Reading the interface between a nanobody and a sporulation protein

The target is a sporulation protein from Evtepia gabavorous: MKLILQSTLRSLGITEKYAGFSLAVTAISLCFERPSRLRSVTKEVYWETAELHGCNRSDVERNIRTVIHHAWKVNRPGLQALSEYPLLAPPSVSDFLQIMVSHLKKAMLPIQGTNAG

The starting binder is a nanobody, numbered sequentially along its chain: QVQLQESGGGLVQPGGSLRLSCAASGFTLFDSPNRWYRQAPGEEREFVAFILGLFEVTNYADSVKGRFTISRDNGKNTLYLQMNSLKPEDTAVYFCVASLSPGNKSWGQGTQVTVSS

Structure prediction before any mutation:
């Protein structure tokens, strides 16, 4: 259960050697727990991730964008397979977070008290 | 009423172990990042560790890596910090912290940990 997020990222070529790996893991987990965070990613995701990791907020978005572009270059089919719609370009960080959350929600059974809002 | 209550602090010899607990009421821990901070007298509070979400994403301050383990029991709505191989430098008041909303955190009262021979 708890390794599926990291395994999914590794399958895309996003590994621990990238600064964006741990940041992406945190950002995706924040959005998974409360999907409403996706309505304001700068405030709800990037700032919280930066605080949790002791780094600059602009570095969070930049480092995650870097690993998305890497995944696009080295495993575009894998990235496409996670998406419910055709990807014509590397997704934005916000879109990538949504893609990952949607994929993980489908791959896992909901816990009692699922957010329906 | 949101409340966090720490327990498990005390006096221990160098090399010893302690397990801190933080019971939460009025909200659910697993919806948000949960953190431990510590503060030695006359110093700024210092990040120790966080745990996040169903995937149990964790991170640790370099000074405690390999010695401290953060965990939680969602059924008991309780956050834990297992502290092994304690050093005098670990002497501090330890606080659990939960994020309630953007920019709104709840802090416990703290529990004193003293490591001395």

All structures and binding effects here are computer predictions, not measurements.

In the binder's CDR2 loop, Phe50 rests against the target's Leu52 and His53, and Gly53 grazes its Ser29 and Glu33. Does changing Phe50 to Tyr and Gly53 to Asp enhance affinity over the starting design, our parent sequence? No, predicted affinity is greatly diminished, and no reliable complex emerges. An acid beside the target's Glu33 may be repelled, though the added hydroxyl could also contribute. The parent sequence stays.

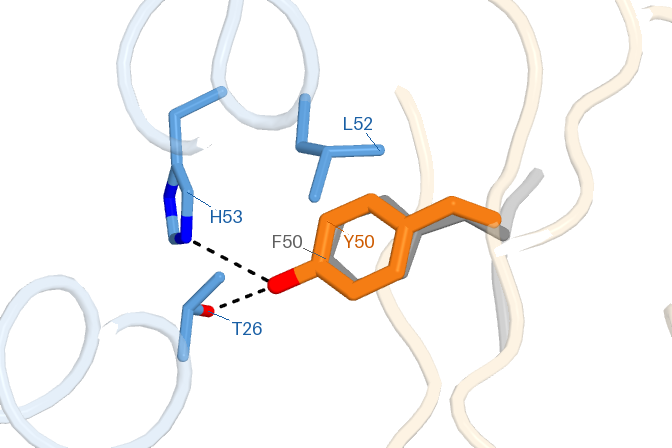
Phe50 to Tyr near the target's Thr26, Leu52 and His53, with the old side chain gray, the new one orange and target residues blue. Only one of the repeated predictions is pictured each time, with dashes for its possible hydrogen bonds; the description keeps to bonds found in a majority of the models.

Do Ser32 to Phe, Val57 to Ser and Leu100 to Val improve the fit? The binder's Ser32 (CDR1) hydrogen-bonds to the target's Arg34, which Leu100 (CDR3) brushes, while Val57 (CDR2) lies against the target's Val25. No, predicted binding worsens sharply, with no dependable placement for the nanobody. Serine may be too small and polar to partner Val25, but the substitutions cannot be judged separately.

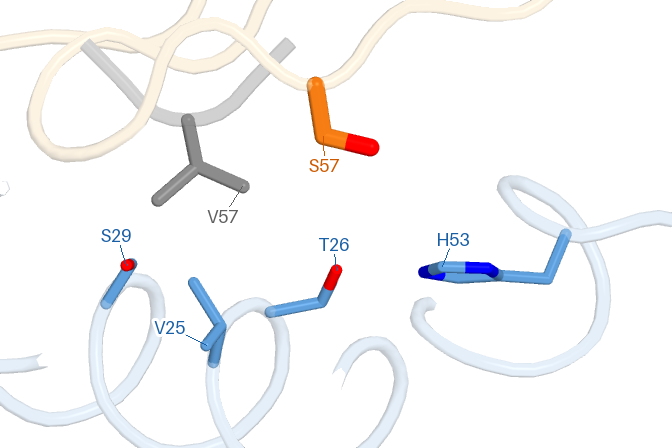
Val57 to Ser, with the target's Val25, Thr26, Ser29 and His53.

The binder's Arg35 forms salt bridges with the target's Glu48 and Glu51 and leans on its Leu52. Ser99 hydrogen-bonds to that same Glu48, and Asp31 skims the target's Glu33, Arg34 and Arg37. Are Asp31 to Leu, Arg35 to Leu and Ser99 to Arg together a gain, a loss or neutral? Neutral, by prediction, so the parent sequence stays. Leu35 keeps only the nonpolar contact, Leu31 grazes Glu33, and the binder's Pro33 leaves the target's Leu30. Arg99 now bridges both Glu48 and Glu51, suggesting that CDR3 can supply the positive charge CDR1 gives up.

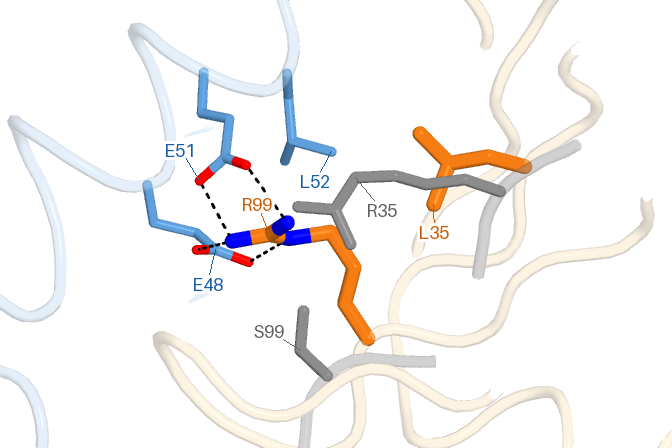
Ser99 to Arg and Arg35 to Leu, with the target's Glu48, Glu51 and Leu52.

Does a design with Asp31 to Tyr, Ser32 to Val and Arg35 to His bind more tightly? These CDR1 substitutions replace a light contact, the hydrogen bond to the target's Arg34 and the bridges to its Glu48 and Glu51. No, computed affinity falls steeply. Tyr31 only brushes the target's Glu33, Val32 has no steady partner, and Pro33 again leaves the target's Leu30. His35 still meets the target's Leu52, but histidine is mostly uncharged, and the lost bridges, now without a replacement, are a likely cost.

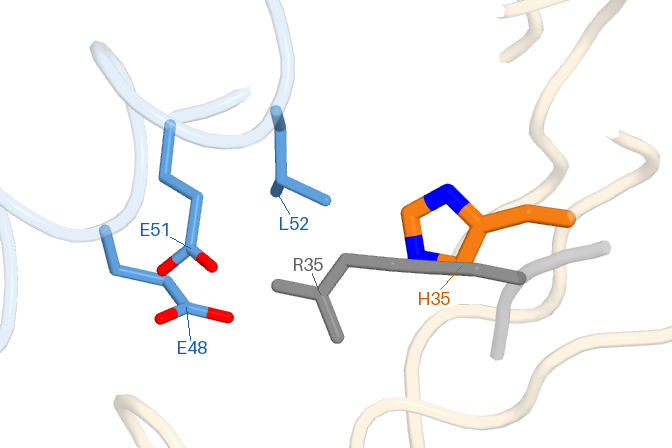
Arg35 to His, with the target's Glu48, Glu51 and Leu52.

Is complementarity better with Arg35 to Leu and Gly53 to His, which alter the partner of the target's Glu48 and Glu51 and the glycine near its Glu33? No, modelled binding is much worse. Leu35 retains the target's Leu52, and His53 makes a backbone hydrogen bond to Glu33. Nearby, the binder's Phe55 trades the target's Ile4 for Met1 and Ser29. Leu35 was tolerated alongside Arg99, so the missing charge, a disturbed CDR2 or both may be responsible.

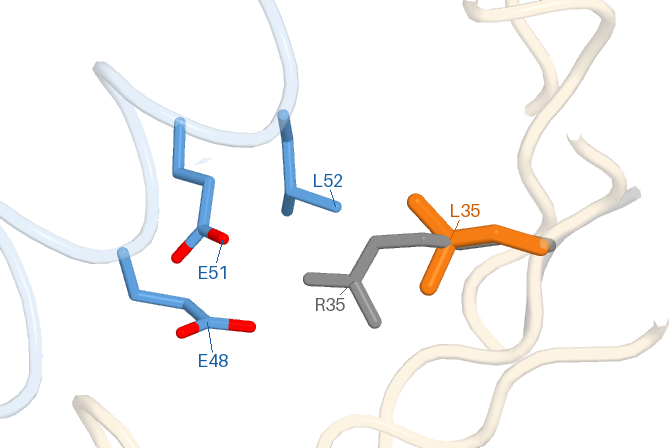
Arg35 to Leu, with the target's Glu48, Glu51 and Leu52.

The binder's Leu54 touches the target's Phe32 and Met108, with a backbone hydrogen bond to Glu33. Phe55 nestles among the target's Lys2, Ile4, Leu5, Phe32, Leu104 and Met108. How should we label Leu54 to Asn with Phe55 to His? A large predicted loss, with no convincing bound arrangement. This patch is mostly oily, and polar side chains would probably shed water there for little return.

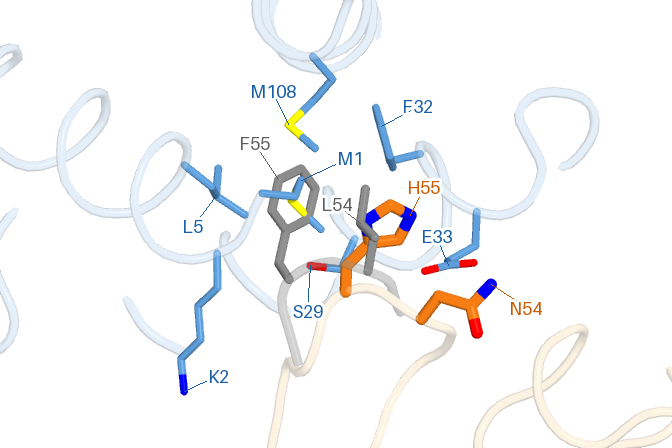
Phe55 to His and Leu54 to Asn, with the target's Met1, Lys2, Leu5, Ser29, Phe32, Glu33 and Met108.

Do Ser32 to Gly, Glu56 to Trp and Leu100 to Glu raise affinity? The binder's Glu56 forms a salt bridge with the target's Lys2, while Ser32 and Leu100 both reach its Arg34. No, expected affinity drops heavily. Trp56 lies against the target's Ala116 instead, Gly32 skims its Glu33 and Arg37, and Glu100 finds no lasting partner. The binder's Gly53 gains a backbone hydrogen bond to Glu33 and Phe55 reaches the target's Ser29, but these apparently cannot offset the changes.

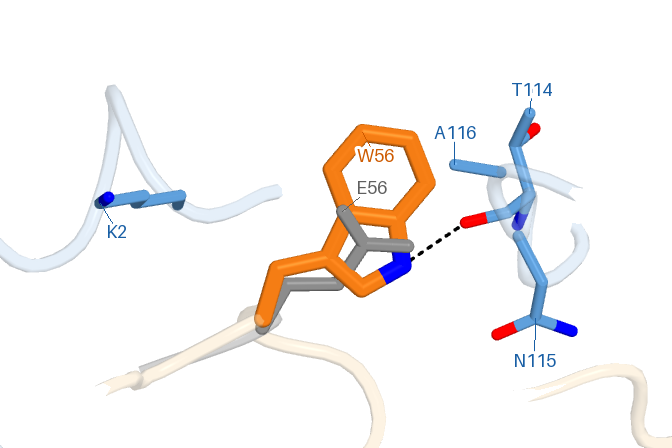
Glu56 to Trp, with the target's Lys2, Thr114, Asn115 and Ala116.

Lys105 in CDR3 pairs with the target's Glu51, and Gly53 sits close to its Ser29 and Glu33. Do Gly53 to Ser and Lys105 to Tyr make a better match? No, predicted binding deteriorates badly, and the complex is uncertain. Tyrosine cannot replace the lysine's charge, and even serine may be too much where glycine lets the loop turn.

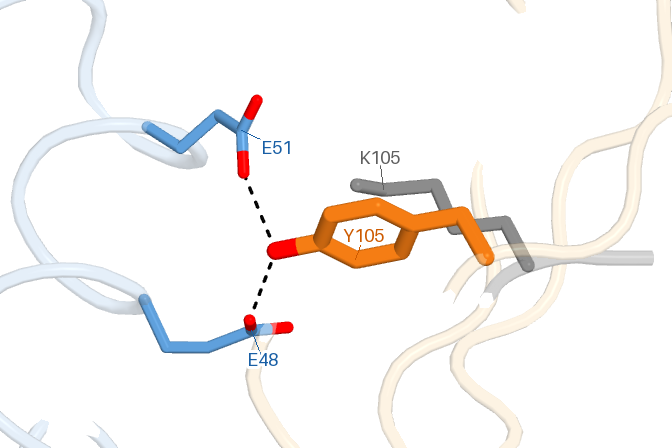
Lys105 to Tyr, with the target's Glu48 and Glu51.

Is Leu52 to Met with Ser99 to Tyr a gain, a loss or neither? The binder's Leu52 sits on the target's helix at Thr26, Ser29 and Leu30, and Ser99 hydrogen-bonds to its Glu48. It is a large computed loss, with no trustworthy docking. Flexible methionine may fit the helix less snugly, and tyrosine brings bulk without arginine's charge, but neither is tested alone.

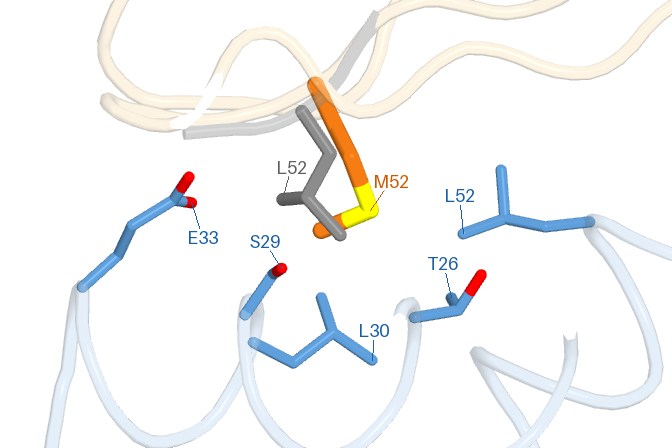
Leu52 to Met, with the target's Thr26, Ser29, Leu30, Glu33 and Leu52.

The binder's Phe30 grazes the target's Glu33, Phe50 covers its Leu52 and His53, and Phe55 fills the oily patch around its Leu5. Is affinity enhanced by Phe30 to Tyr, Phe50 to Val and Phe55 to Tyr? No, it is predicted to be far lower, and the binding mode is unresolved. Valine may leave a gap at position 50, while a hydroxyl at 55 may suit its nonpolar surroundings poorly.

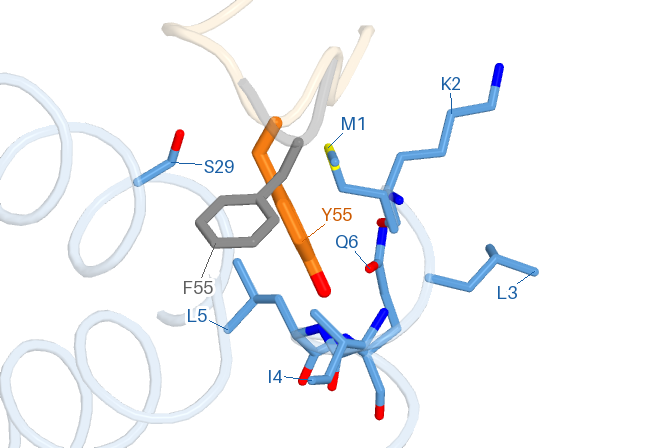
Phe55 to Tyr, laid onto the earlier design's pose, with the target's Met1 through Gln6 and Ser29.

Does the interface benefit from Leu52 to Ser, Val57 to Met and Leu100 to Asp? The old side chains meet the target's Thr26, Ser29 and Leu30, its Val25, and, faintly, its Arg34, respectively. No, modelled binding suffers greatly, leaving no credible complex. Shrinking the binder's Leu52 plausibly removes nonpolar cover from the helix, though the other substitutions may share the blame.

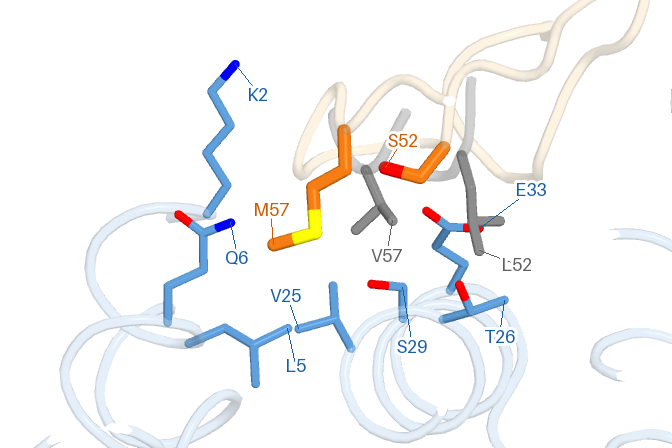
Val57 to Met and Leu52 to Ser, with the target's Lys2, Leu5, Gln6, Val25, Thr26, Ser29 and Glu33.

Where does a design with Phe50 to Tyr, Gly53 to Asn and Phe55 to His land? It alters the CDR2 residues facing the target's His53, Glu33 and oily patch, respectively. The prediction is a heavy loss, without a settled orientation. All three positions become more polar, which probably works against a loop that binds largely through nonpolar contact.

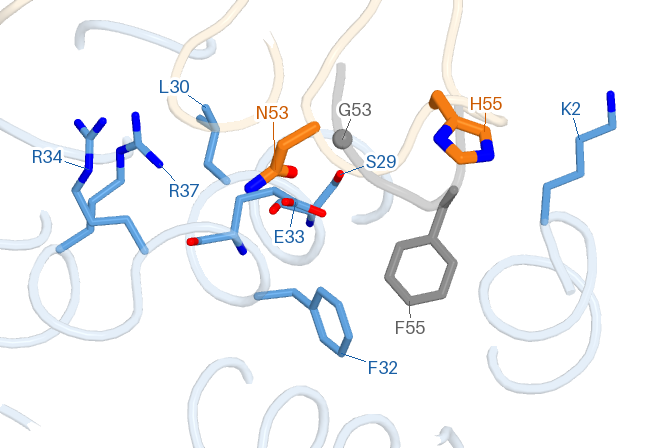
Phe55 to His and Gly53 to Asn, laid onto the earlier design's pose, with the target's Lys2, Ser29, Leu30, Phe32, Glu33, Arg34 and Arg37.

The binder's Pro33 touches the target's Leu30, Glu48 and Leu52, and Phe55 spans the patch from its Ile4 to Met108. Do Pro33 to Val and Phe55 to Val strengthen binding? No, computed affinity is much diminished, and the nanobody cannot be placed with confidence. Valine is nonpolar but may be too short to stand in for the ring at 55.

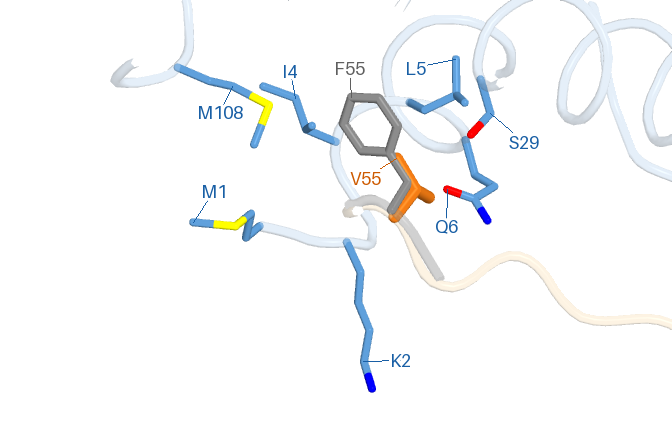
Phe55 to Val, laid onto the earlier design's pose, with the target's Met1, Lys2, Ile4, Leu5, Gln6, Ser29 and Met108.

In CDR3, Pro102 rests on the target's Lys43 and Glu44, while Gly103 has no steady partner. Do Pro102 to Val and Gly103 to Asp improve complementarity? Yes, predicted binding improves, and this design becomes the parent sequence. Val102 keeps both contacts and Asp103 adds a salt bridge to Lys43, although the binder's Glu56 no longer lies against the target's Lys2. The new charge pair is the likeliest reason, but valine may help too.

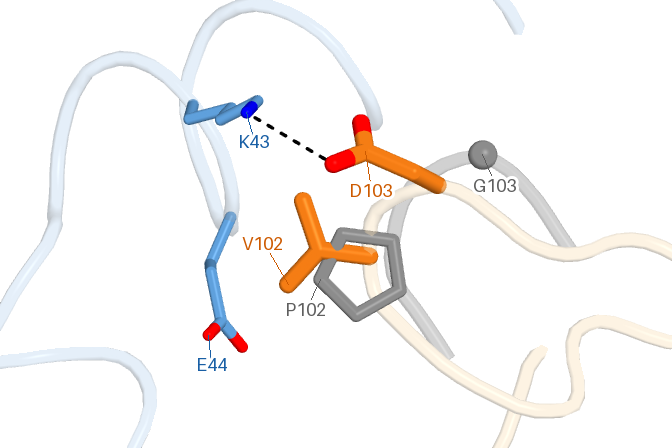
Pro102 to Val and Gly103 to Asp, with the target's Lys43 and Glu44.

Are Ser32 to Thr, Pro33 to Val and Ser101 to Asn a gain, a loss or neutral? The binder's Ser32 bonds to the target's Arg34, Pro33 meets its Leu30, Glu48 and Leu52, and Ser101 has no stable contact. They are a predicted gain, and all three carry forward. Thr32 loses the hydrogen bond, Val33 keeps only the target's Leu52, and Asn101 brushes its Arg34, Glu44 and Glu48. The binder's Asp31 loses a salt bridge to Arg34, and Arg35 and Ser99 let go of Glu48. In exchange, Val102 reaches Glu48 and Leu100 forms backbone hydrogen bonds to the target's Arg34 and Arg37, so a better seated CDR3 may outweigh the losses.

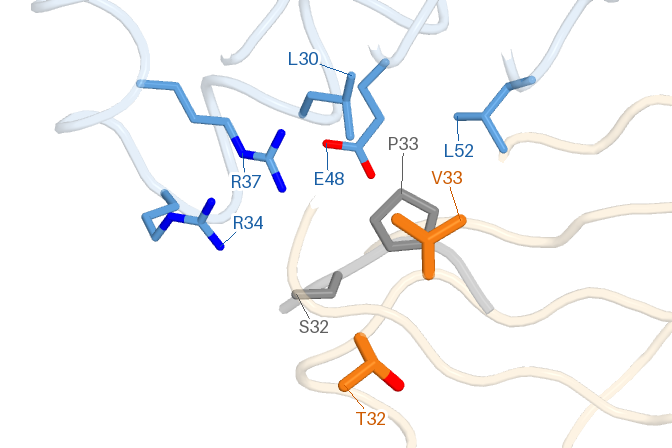
Pro33 to Val and Ser32 to Thr, with the target's Leu30, Arg34, Arg37, Glu48 and Leu52.

The binder's Phe30 skims the target's Glu33, Leu54 contacts its Phe32, Glu33 and Met108, and Asn104 has no regular partner. Do Phe30 to Leu, Leu54 to Val and Asn104 to Val enhance affinity over the parent sequence? Yes, computed affinity is enhanced, and all three are kept. Val54 gives up Met108 but retains Phe32 and the backbone hydrogen bond to Glu33, while the binder's Phe55 gains the target's Ser29. Leu30 and Val104 engage the target no more than their predecessors did, so the contacts do not clearly explain the gain.

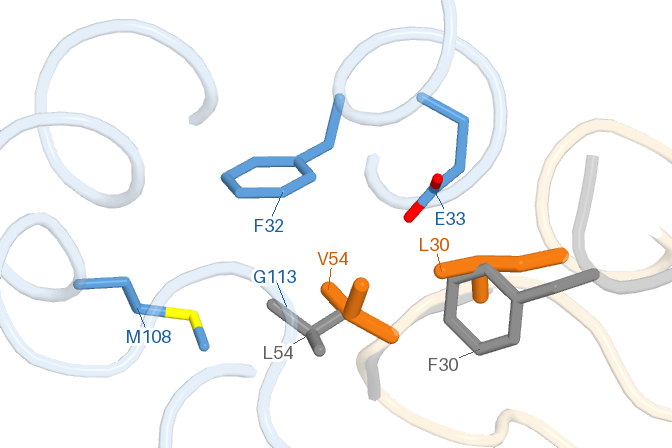
Leu54 to Val and Phe30 to Leu, with the target's Phe32, Glu33, Met108 and Gly113.

That design is the best overall, with a confidently modelled interface and far better predicted binding than the start: QVQLQESGGGLVQPGGSLRLSCAASGFTLLDTVNRWYRQAPGEEREFVAFILGVFEVTNYADSVKGRFTISRDNGKNTLYLQMNSLKPEDTAVYFCVASLNVDVKSWGQGTQVTVSS

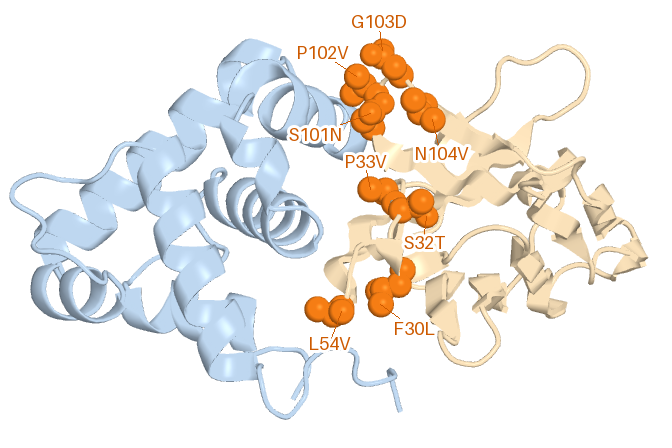
The whole final complex, with the target pale blue, the binder pale orange and side chains that differ from the start as orange spheres.

Since substitutions always came in groups, lessons about single positions are inferences. The predictions favor a nonpolar CDR2, with Phe55 among the target's Ile4, Leu5, Phe32, Leu104 and Met108, and a compact valine at 54 beside it. They favor keeping the binder's Phe50 on the target's Leu52 and His53, its Leu52 on Thr26, Ser29 and Leu30, and its Val57 on Val25.

Around that core, they favor matched charges: Arg35 and Lys105 facing the target's Glu51, and Asp103 facing its Lys43. Leu100 offers backbone hydrogen bonds to the target's Arg34 and Arg37, Val102 covers its Lys43, Trp47 and Glu48, and Val33 meets its Leu52. The choices to avoid, on these predictions, are polar residues in the CDR2 core, replacing Phe50 or Phe55, adding a side chain at Gly53, and removing positive charge near the target's Glu48 and Glu51 without supplying it from another position.